Shaping a nanobody against a Pedobacter Rieske protein

A surface that mixes acidic loops with an exposed strand poses a double chemical problem: a binder must replace the water around carboxylates and backbone groups while also fitting the nonpolar side chains between them. The site studied here, on the Rieske (2Fe-2S) protein from Pedobacter, was such a surface. Nothing was measured, and all structures and outcomes were computed predictions.

Target sequence: MQWIKVLDYLPEPESMVQIKVYHKKINITQYQHQFYAFASKCPHAGADLSSAWCEEGYIICPIHRYGYCLKTGKGKIGQGDYLRTYPLKIEDNGVLSK

Starting nanobody: QVQLQESGGGLVQAGGSLRLSCAASGRTSSIFRMGWFRKAPGKEREFVAAINLGRDRIYYADSVKGRFAFSRDNAKNTVYLQMNSLKPEDTAVYYCVARKTNVVNTDERDPNAYWGQGTQVTVSS

Predicted starting complex, target first:
């Protein structure tokens, strides 16, 4: 897989940008001046993460308040699940992923 | 459906202040995120400030942080942008936007976004 430019701008703080990359739908967010990419659906019940928010380094699903580490995708203690994350690069005012 | 009406724009000298207002009407209980964007001639639309209403957290663009203050009045369904220490580069049409989700995609029309008509702010040097 090659790096492709998926955005020509940087996401607003703690907002979600939903895009397709190689036929997968991903979310990109900015948290504390860092950028993260993750799957668009919560792994617990498949809820769309369009209303999710960032809290203490986690992305929080609004339906059941399950949380996933932004850096690793690992669920909080007791969840036993993972949210898929994706590689990102920041170049100029653009975002690349693969 | 949500309707937004901006007001408070005008002409001001550099170093001055203006307060923008955005009154929301219609199905306002469905609003998740509200914000301000600006568009200057020859430039791309630029994020200024936003709030996630459920989280009561306010975010600013670096270019305005410390000079602009975003606030809201829930009883009036109105948000405000207090703009202080204005500079000529702040000259733009300022738009209020309301969104039903936290998704902000500027590459395509967002069906969950409602835009105001814009209010002109002109800062003379």
């Amino acid at each position: 897989m090659q790096w492709i430019k998926v955005l020509d701008y940087l996401p607003e703080p703690e907002s979600m940008v939903q895009i397709k990359v190689y036929h997968k739908k991903i979310n990109i967010t900015q948290y504390q001046h860092q950028f993260y990419a993750f799957a668009s659906k919560c792994p617990h019940a498949g809820a769309d993460l369009s209303s999710a928010w960032c809290e203490e380094g986690y992305i929080i699903c609004p339906i059941h308040r399950y949380g996933y580490c932004l850096k690793t995708g690992k669920g909080k203690i007791g969840q036993g699940d993972y949210l898929r994350t994706y590689p990102l690069k920041i170049e100029d005012n653009g975002v690349l992923s693969k | 459906q949500v309707q937004l009406q901006e007001s408070g724009g005008g002409l001001v000298q550099a170093g001055g202040s203006l307060r923008l207002s955005c009154a929301a009407s219609g199905r306002t209980s469905s609003i998740f995120r509200m914000g301000w964007f600006r568009k200057a001639p020859g430039k791309e639309r630029e994020f200024v400030a936003a709030i996630n209403l459920g989280r009561d957290r306010i975010y600013y663009a670096d270019s305005v942080k410390g000079r602009f203050a975003f606030s809201r009045d829930n009883a009036k369904n109105t948000v405000y942008l207090q703009m202080n220490s204005l500079k000529p580069e702040d000259t733009a049409v300022y738009y209020c936007v309301a969104r039903k989700t936290n998704v902000v995609n500027t590459d395509e029309r967002d069906p969950n976004a409602y835009w105001g008509q814009g209010t002109q702010v002109t800062v003379s040097s």

Residues were numbered sequentially along each chain, without an antibody numbering scheme. Initially the binder's CDR1, CDR2 and framework met the target loop from E12 to S15, while CDR3 lay against target M16, Q18 and S50. Each variant was built from the best design so far, the incumbent.

The first substitution, T101→I, replaced a CDR3 threonine that grazed target S50 and S51. With it in place, the binder was predicted to bind worse. No reliable pose emerged, but a larger, nonpolar side chain may have fitted poorly beside these serines.

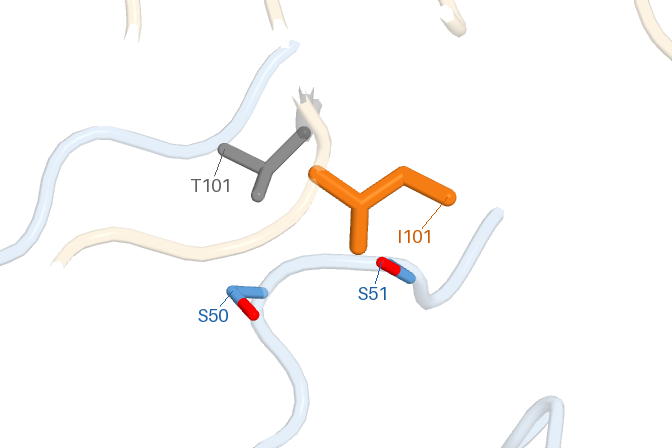
T101→I overlaid on the earlier pose near target S50 and S51, with the old side chain gray, the new one orange and target residues blue. Dashes in these pictures mark polar contacts in a single prediction; only those that persist from model to model count as bonds in the text.

R33→N and R55→Y were tried together. R33, in CDR1, formed a salt bridge with target E12, hydrogen-bonded to the P13 and E14 backbone and rested on S15. R55, in CDR2, lay on target W53 near the like-charged R65. Predicted affinity fell steeply, and the binder could not be placed with confidence. Losing the R33 network was a plausible cause, though the two effects were inseparable.

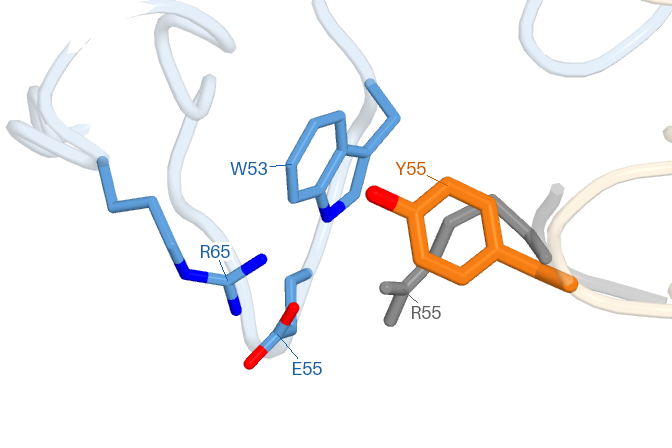
R55→Y overlaid on the earlier pose near target W53, E55 and R65.

F32→S removed a CDR1 ring that leaned on target S51. The substitution was predicted to compromise affinity. The pose became uncertain, perhaps because a small polar residue could not supply the nonpolar bulk that supported this loop.

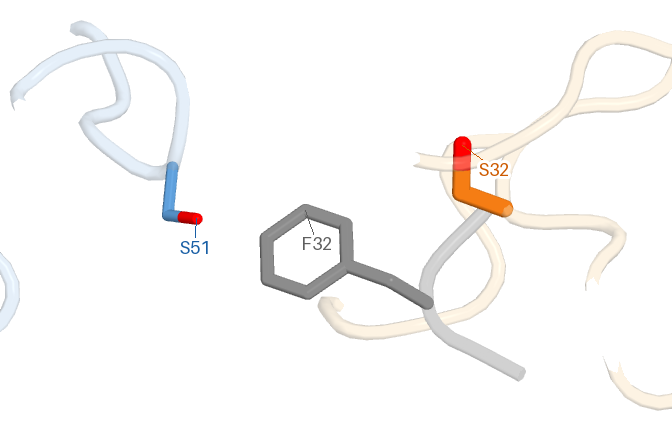
F32→S beside target S51.

A50→H enlarged a CDR2 residue that only brushed target E12. Carrying it, the binder was predicted to bind far worse than the incumbent. No dependable pose was found, and a ring probably crowded the space beside the acidic loop.

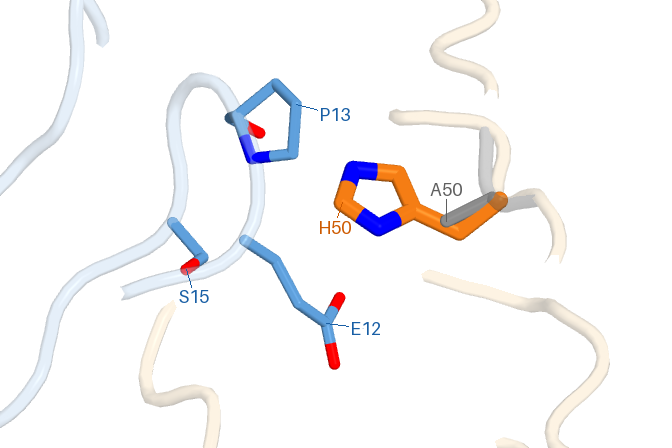
A50→H overlaid on the earlier pose near target E12, P13 and S15.

D107→F changed a CDR3 aspartate with no lasting target contact. With phenylalanine there, the modelled binder bound better and became the incumbent. The ring packed against target I4, K5 and V6, and binder R109 gained a backbone hydrogen bond to target D8. An idle charge had apparently given way to useful nonpolar contact.

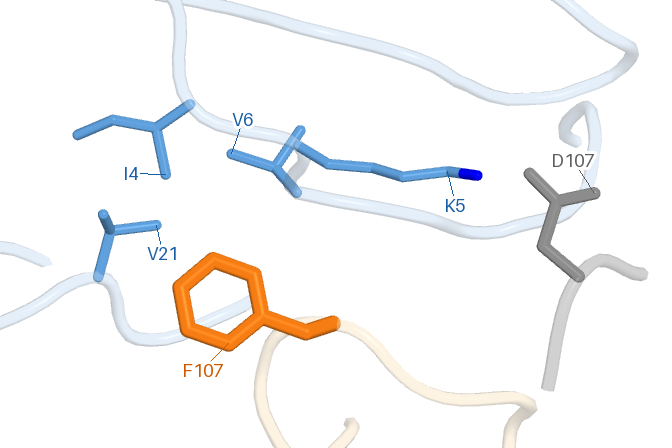
D107→F near target I4, K5, V6 and V21, with the old binder overlaid on the new pose.

Y59→V replaced a CDR2 tyrosine that both lay against and hydrogen-bonded to target E14. Predicted affinity rose sharply, and the substitution was kept. Valine still packed on E14 but lost the hydrogen bond, while binder D110 came close to the like-charged target E12. These contacts did not explain the gain, although a compact side chain may have let the loop settle more easily.

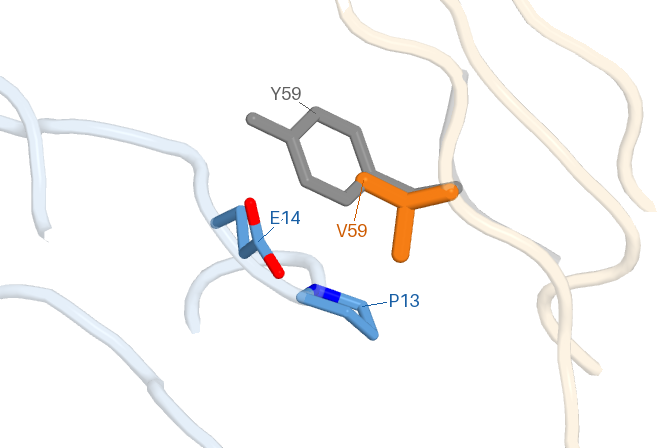
Y59→V beside target P13 and E14.

V103→L lengthened a CDR3 side chain in light contact with target Q18 and S50. The substitution was predicted to leave affinity about level, so the incumbent stood. Leucine packed against Q18, showing that fuller contact need not improve a design.

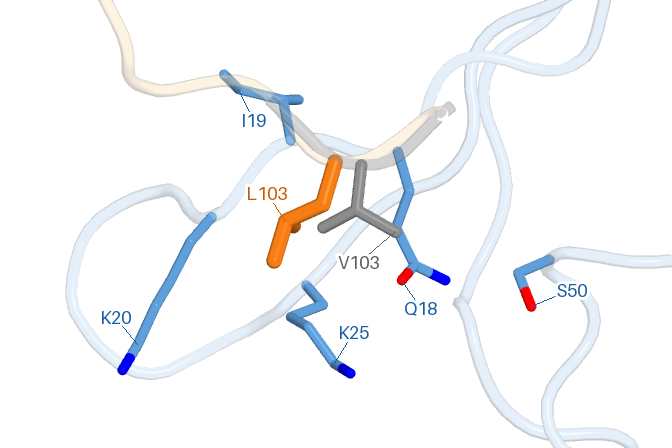
V103→L among target Q18, I19, K20, K25 and S50.

R33→Y exchanged the arginine that engaged target E12 through S15. Carrying tyrosine, the binder was expected to bind far worse than the incumbent, and it had no trustworthy pose. A neutral ring presumably could not both pair with the carboxylate and donate hydrogen bonds to the backbone.

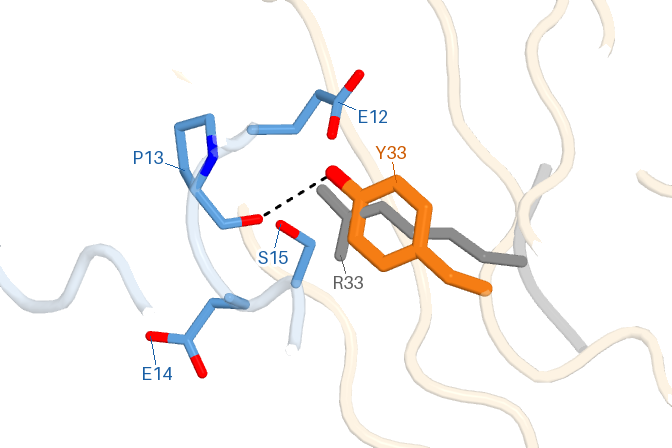
R33→Y beside target E12, P13, E14 and S15.

N52→F was combined with V103→L. N52, in CDR2, hydrogen-bonded to the target E14 backbone, while V103 skimmed Q18 and S50. With both in place, predicted binding was much weaker. Leucine packed on Q18 and S50, and phenylalanine on E14, but binder R33 lost its hydrogen bond to E14 and D110 left target Y9. Since V103→L alone had been neutral, the likelier cause was trading a polar amide for a bulky ring.

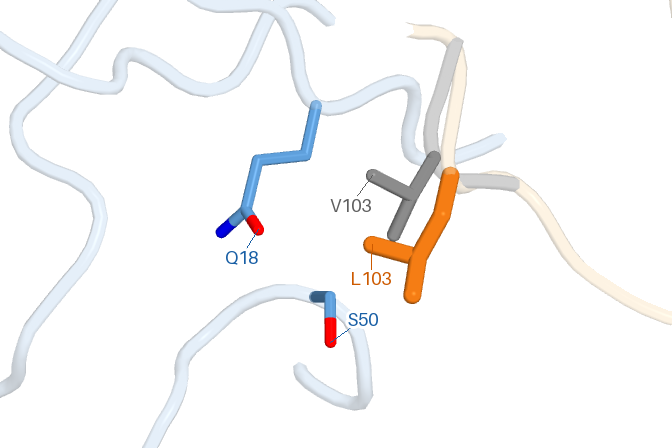
V103→L beside target Q18 and S50.

G54→R was also paired with V103→L. G54, in CDR2, had no steady target contact, and V103 lightly met Q18 and S50. Computed affinity fell relative to the incumbent. Arginine found no partner, and the pose shifted: leucine spread across target M16 to Q18 and S50, and binder F32 reached S51, but binder N52 and N102 lost hydrogen bonds and R33 stopped packing on E12. The CDR2 turn may have needed glycine's flexibility.

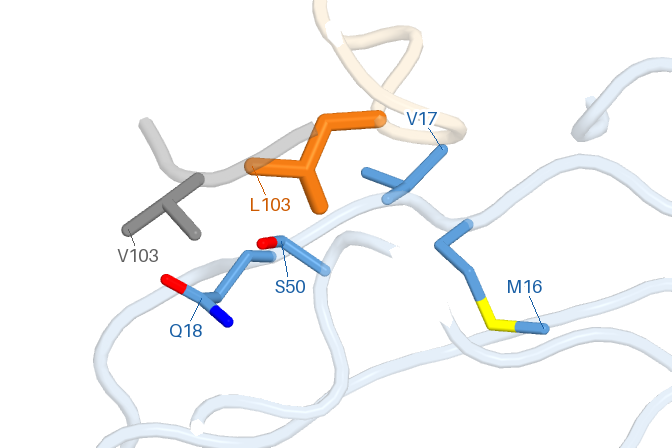
V103→L near target M16, V17, Q18 and S50, with the old binder overlaid on the new pose.

V59→Y and R109→N changed the valine resting on target E14 and a CDR3 arginine that grazed D8 and Y9. The pair was predicted to compromise affinity severely. Both new residues kept similar contacts, but binder R33 no longer packed on E12. This agreed with the earlier preference for valine at 59, leaving the role of R109→N unresolved.

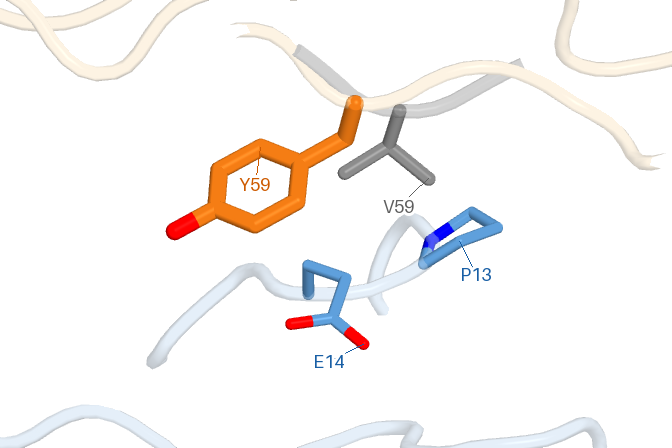
V59→Y beside target P13 and E14.

R33→G deleted the side chain that bridged target E12 and the neighbouring backbone. Carrying glycine, the binder was predicted to bind far worse, with no credible pose. Glycine adds no bulk, so the loss pointed to a need for arginine's own interactions.

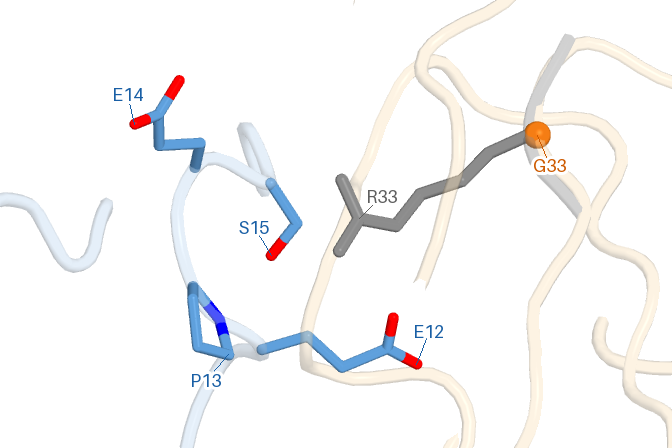
R33→G overlaid on the earlier pose near target E12 through S15.

V59→Y was next joined by T106→G. V59 packed on target E14, and T106, in CDR3, brushed V6, I19 and K20. With these substitutions, modelled binding was far weaker. Tyrosine still met E14 and glycine stayed near V6 and K20, but binder R33 lost packing on E12, N52 its hydrogen bond to E14, and V104 its contact with I19. Tyrosine again seemed to disturb its neighbours, though glycine may have contributed.

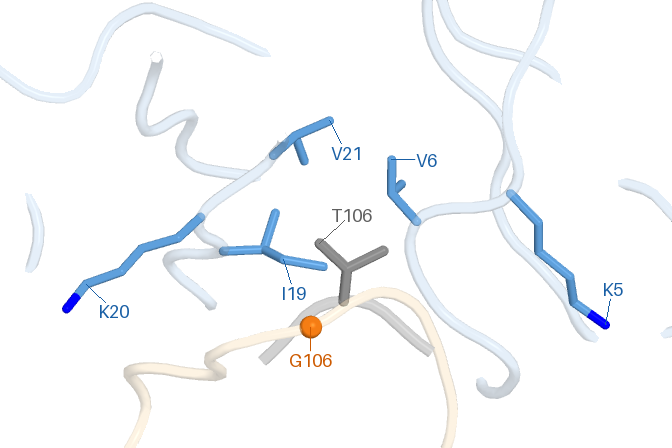
T106→G near target K5, V6, I19, K20 and V21.

F32→L and T101→S altered CDR1 and CDR3 residues that, in this incumbent, made no persistent target contact. Predicted affinity rose, and both were carried forward. Neither new residue engaged the target, and binder N102 lost a hydrogen bond to the M16 backbone, so contacts offered no explanation. The loops may have packed better internally, but neither substitution could be credited alone.

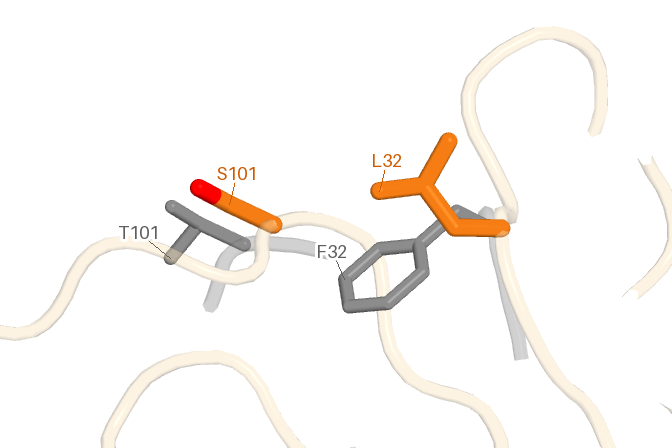
F32→L and T101→S, with no target residue near enough to draw.

A50→Y came with N102→M. A50 skirted target E12, whereas N102, in CDR3, packed on M16 and hydrogen-bonded to the backbones of Q18 and S50. The combination was predicted to weaken affinity greatly. In a shifted pose, tyrosine bonded to the target backbone from P13 to S15, while binder R33 lost its bonds to P13 and E14. Methionine only grazed M16 and S50. Bulk at 50 probably displaced the arginine, though losing the amide could also have mattered.

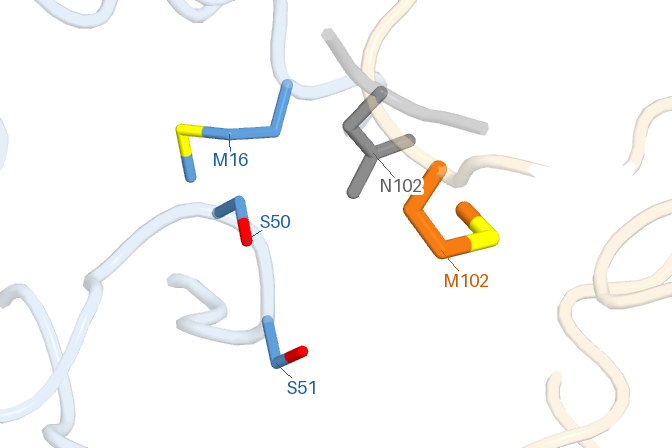
N102→M near target M16, S50 and S51.

R57→K and T106→D changed a CDR2 arginine paired with target E14 and the threonine lightly touching I19. Carrying both, the binder was expected to bind worse than the incumbent. Lysine kept the salt bridge and aspartate stayed near I19, but binder F107 lost its hold on target L7 and D8. The new charge may have unsettled CDR3, although lysine was not tested separately.

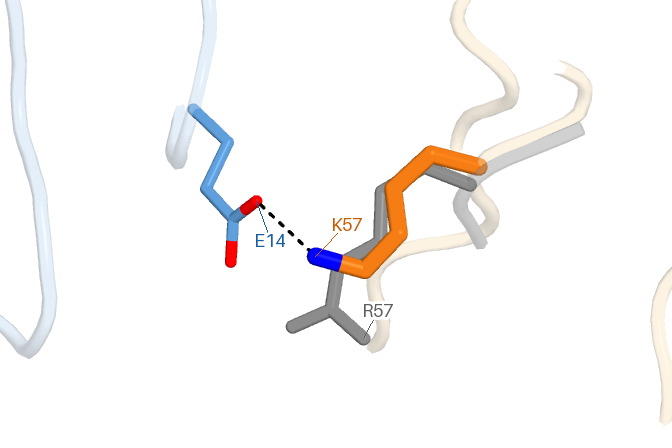
R57→K beside target E14.

N102→S shortened the asparagine that contacted target M16, Q18 and S50. With serine in place, predicted binding was weaker. The backbone pairing with Q18 survived, and serine touched V17 and bonded to the M16 backbone, but the S50 bond disappeared. Binder V104 also left V17, and F107 left L7 and D8, suggesting that asparagine helped position the rest of CDR3.

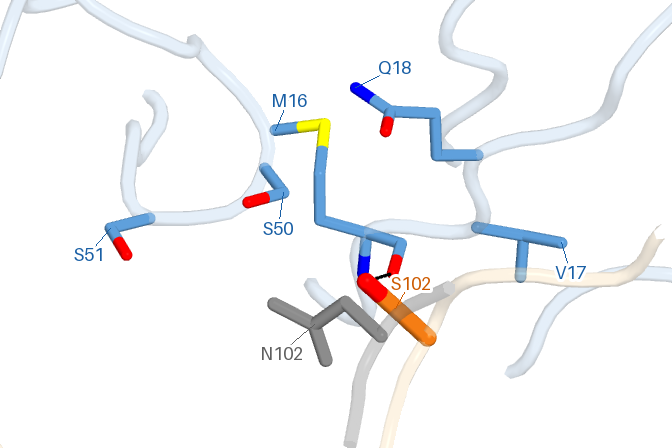
N102→S among target M16, V17, Q18, S50 and S51.

R33→W put an indole in place of the arginine bound to target E12 through S15. Computed affinity fell far below the incumbent's, and the pose was unresolved. As with tyrosine, size apparently could not stand in for charge and hydrogen bonding.

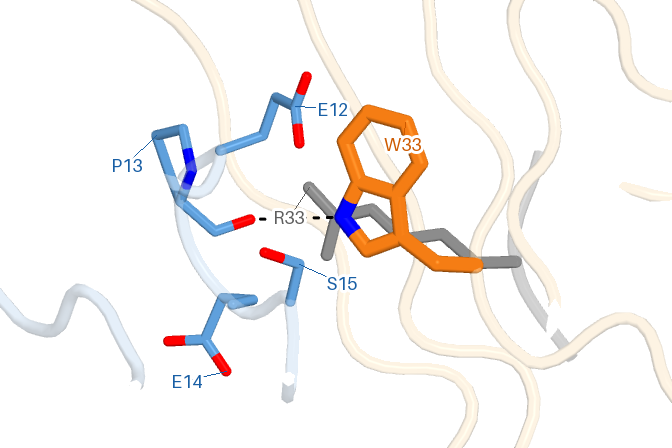
R33→W beside target E12, P13, E14 and S15.

The best design carried F32→L, Y59→V, T101→S and D107→F. It had a confidently modelled interface and was predicted to bind far better than the starting nanobody.

Final sequence: QVQLQESGGGLVQAGGSLRLSCAASGRTSSILRMGWFRKAPGKEREFVAAINLGRDRIVYADSVKGRFAFSRDNAKNTVYLQMNSLKPEDTAVYYCVARKSNVVNTFERDPNAYWGQGTQVTVSS

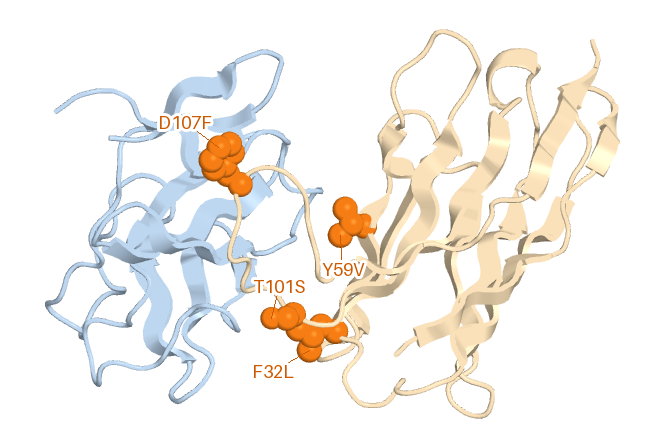
The final complex, with the target pale blue, the binder pale orange and side chains that differ from the start as orange spheres.

At the target's acidic loop, the predictions favored arginine at binder position 33, pairing with E12 and bonding to the backbone. Around it they favored a small alanine at 50, a hydrogen-bonding asparagine at 52, glycine at 54 and a compact valine at 59. Binder R57 paired with target E14 and R55 with E55, while framework F37 and F47 covered E12, although the need for these residues was not isolated.

Along the target's strands, the predictions favored asparagine at binder position 102, with the backbones of 102 and 104 paired to target Q18, and phenylalanine at 107 against target K5 through D8. Position 103 accepted valine or leucine, and leucine at 32 with serine at 101 was favored as a pair. The predictions argued against replacing R33, placing rings at 50, 52 or 59, shortening N102, or putting serine at 32 or isoleucine at 101. New contacts did not compensate when they came at the cost of the existing hydrogen-bond network.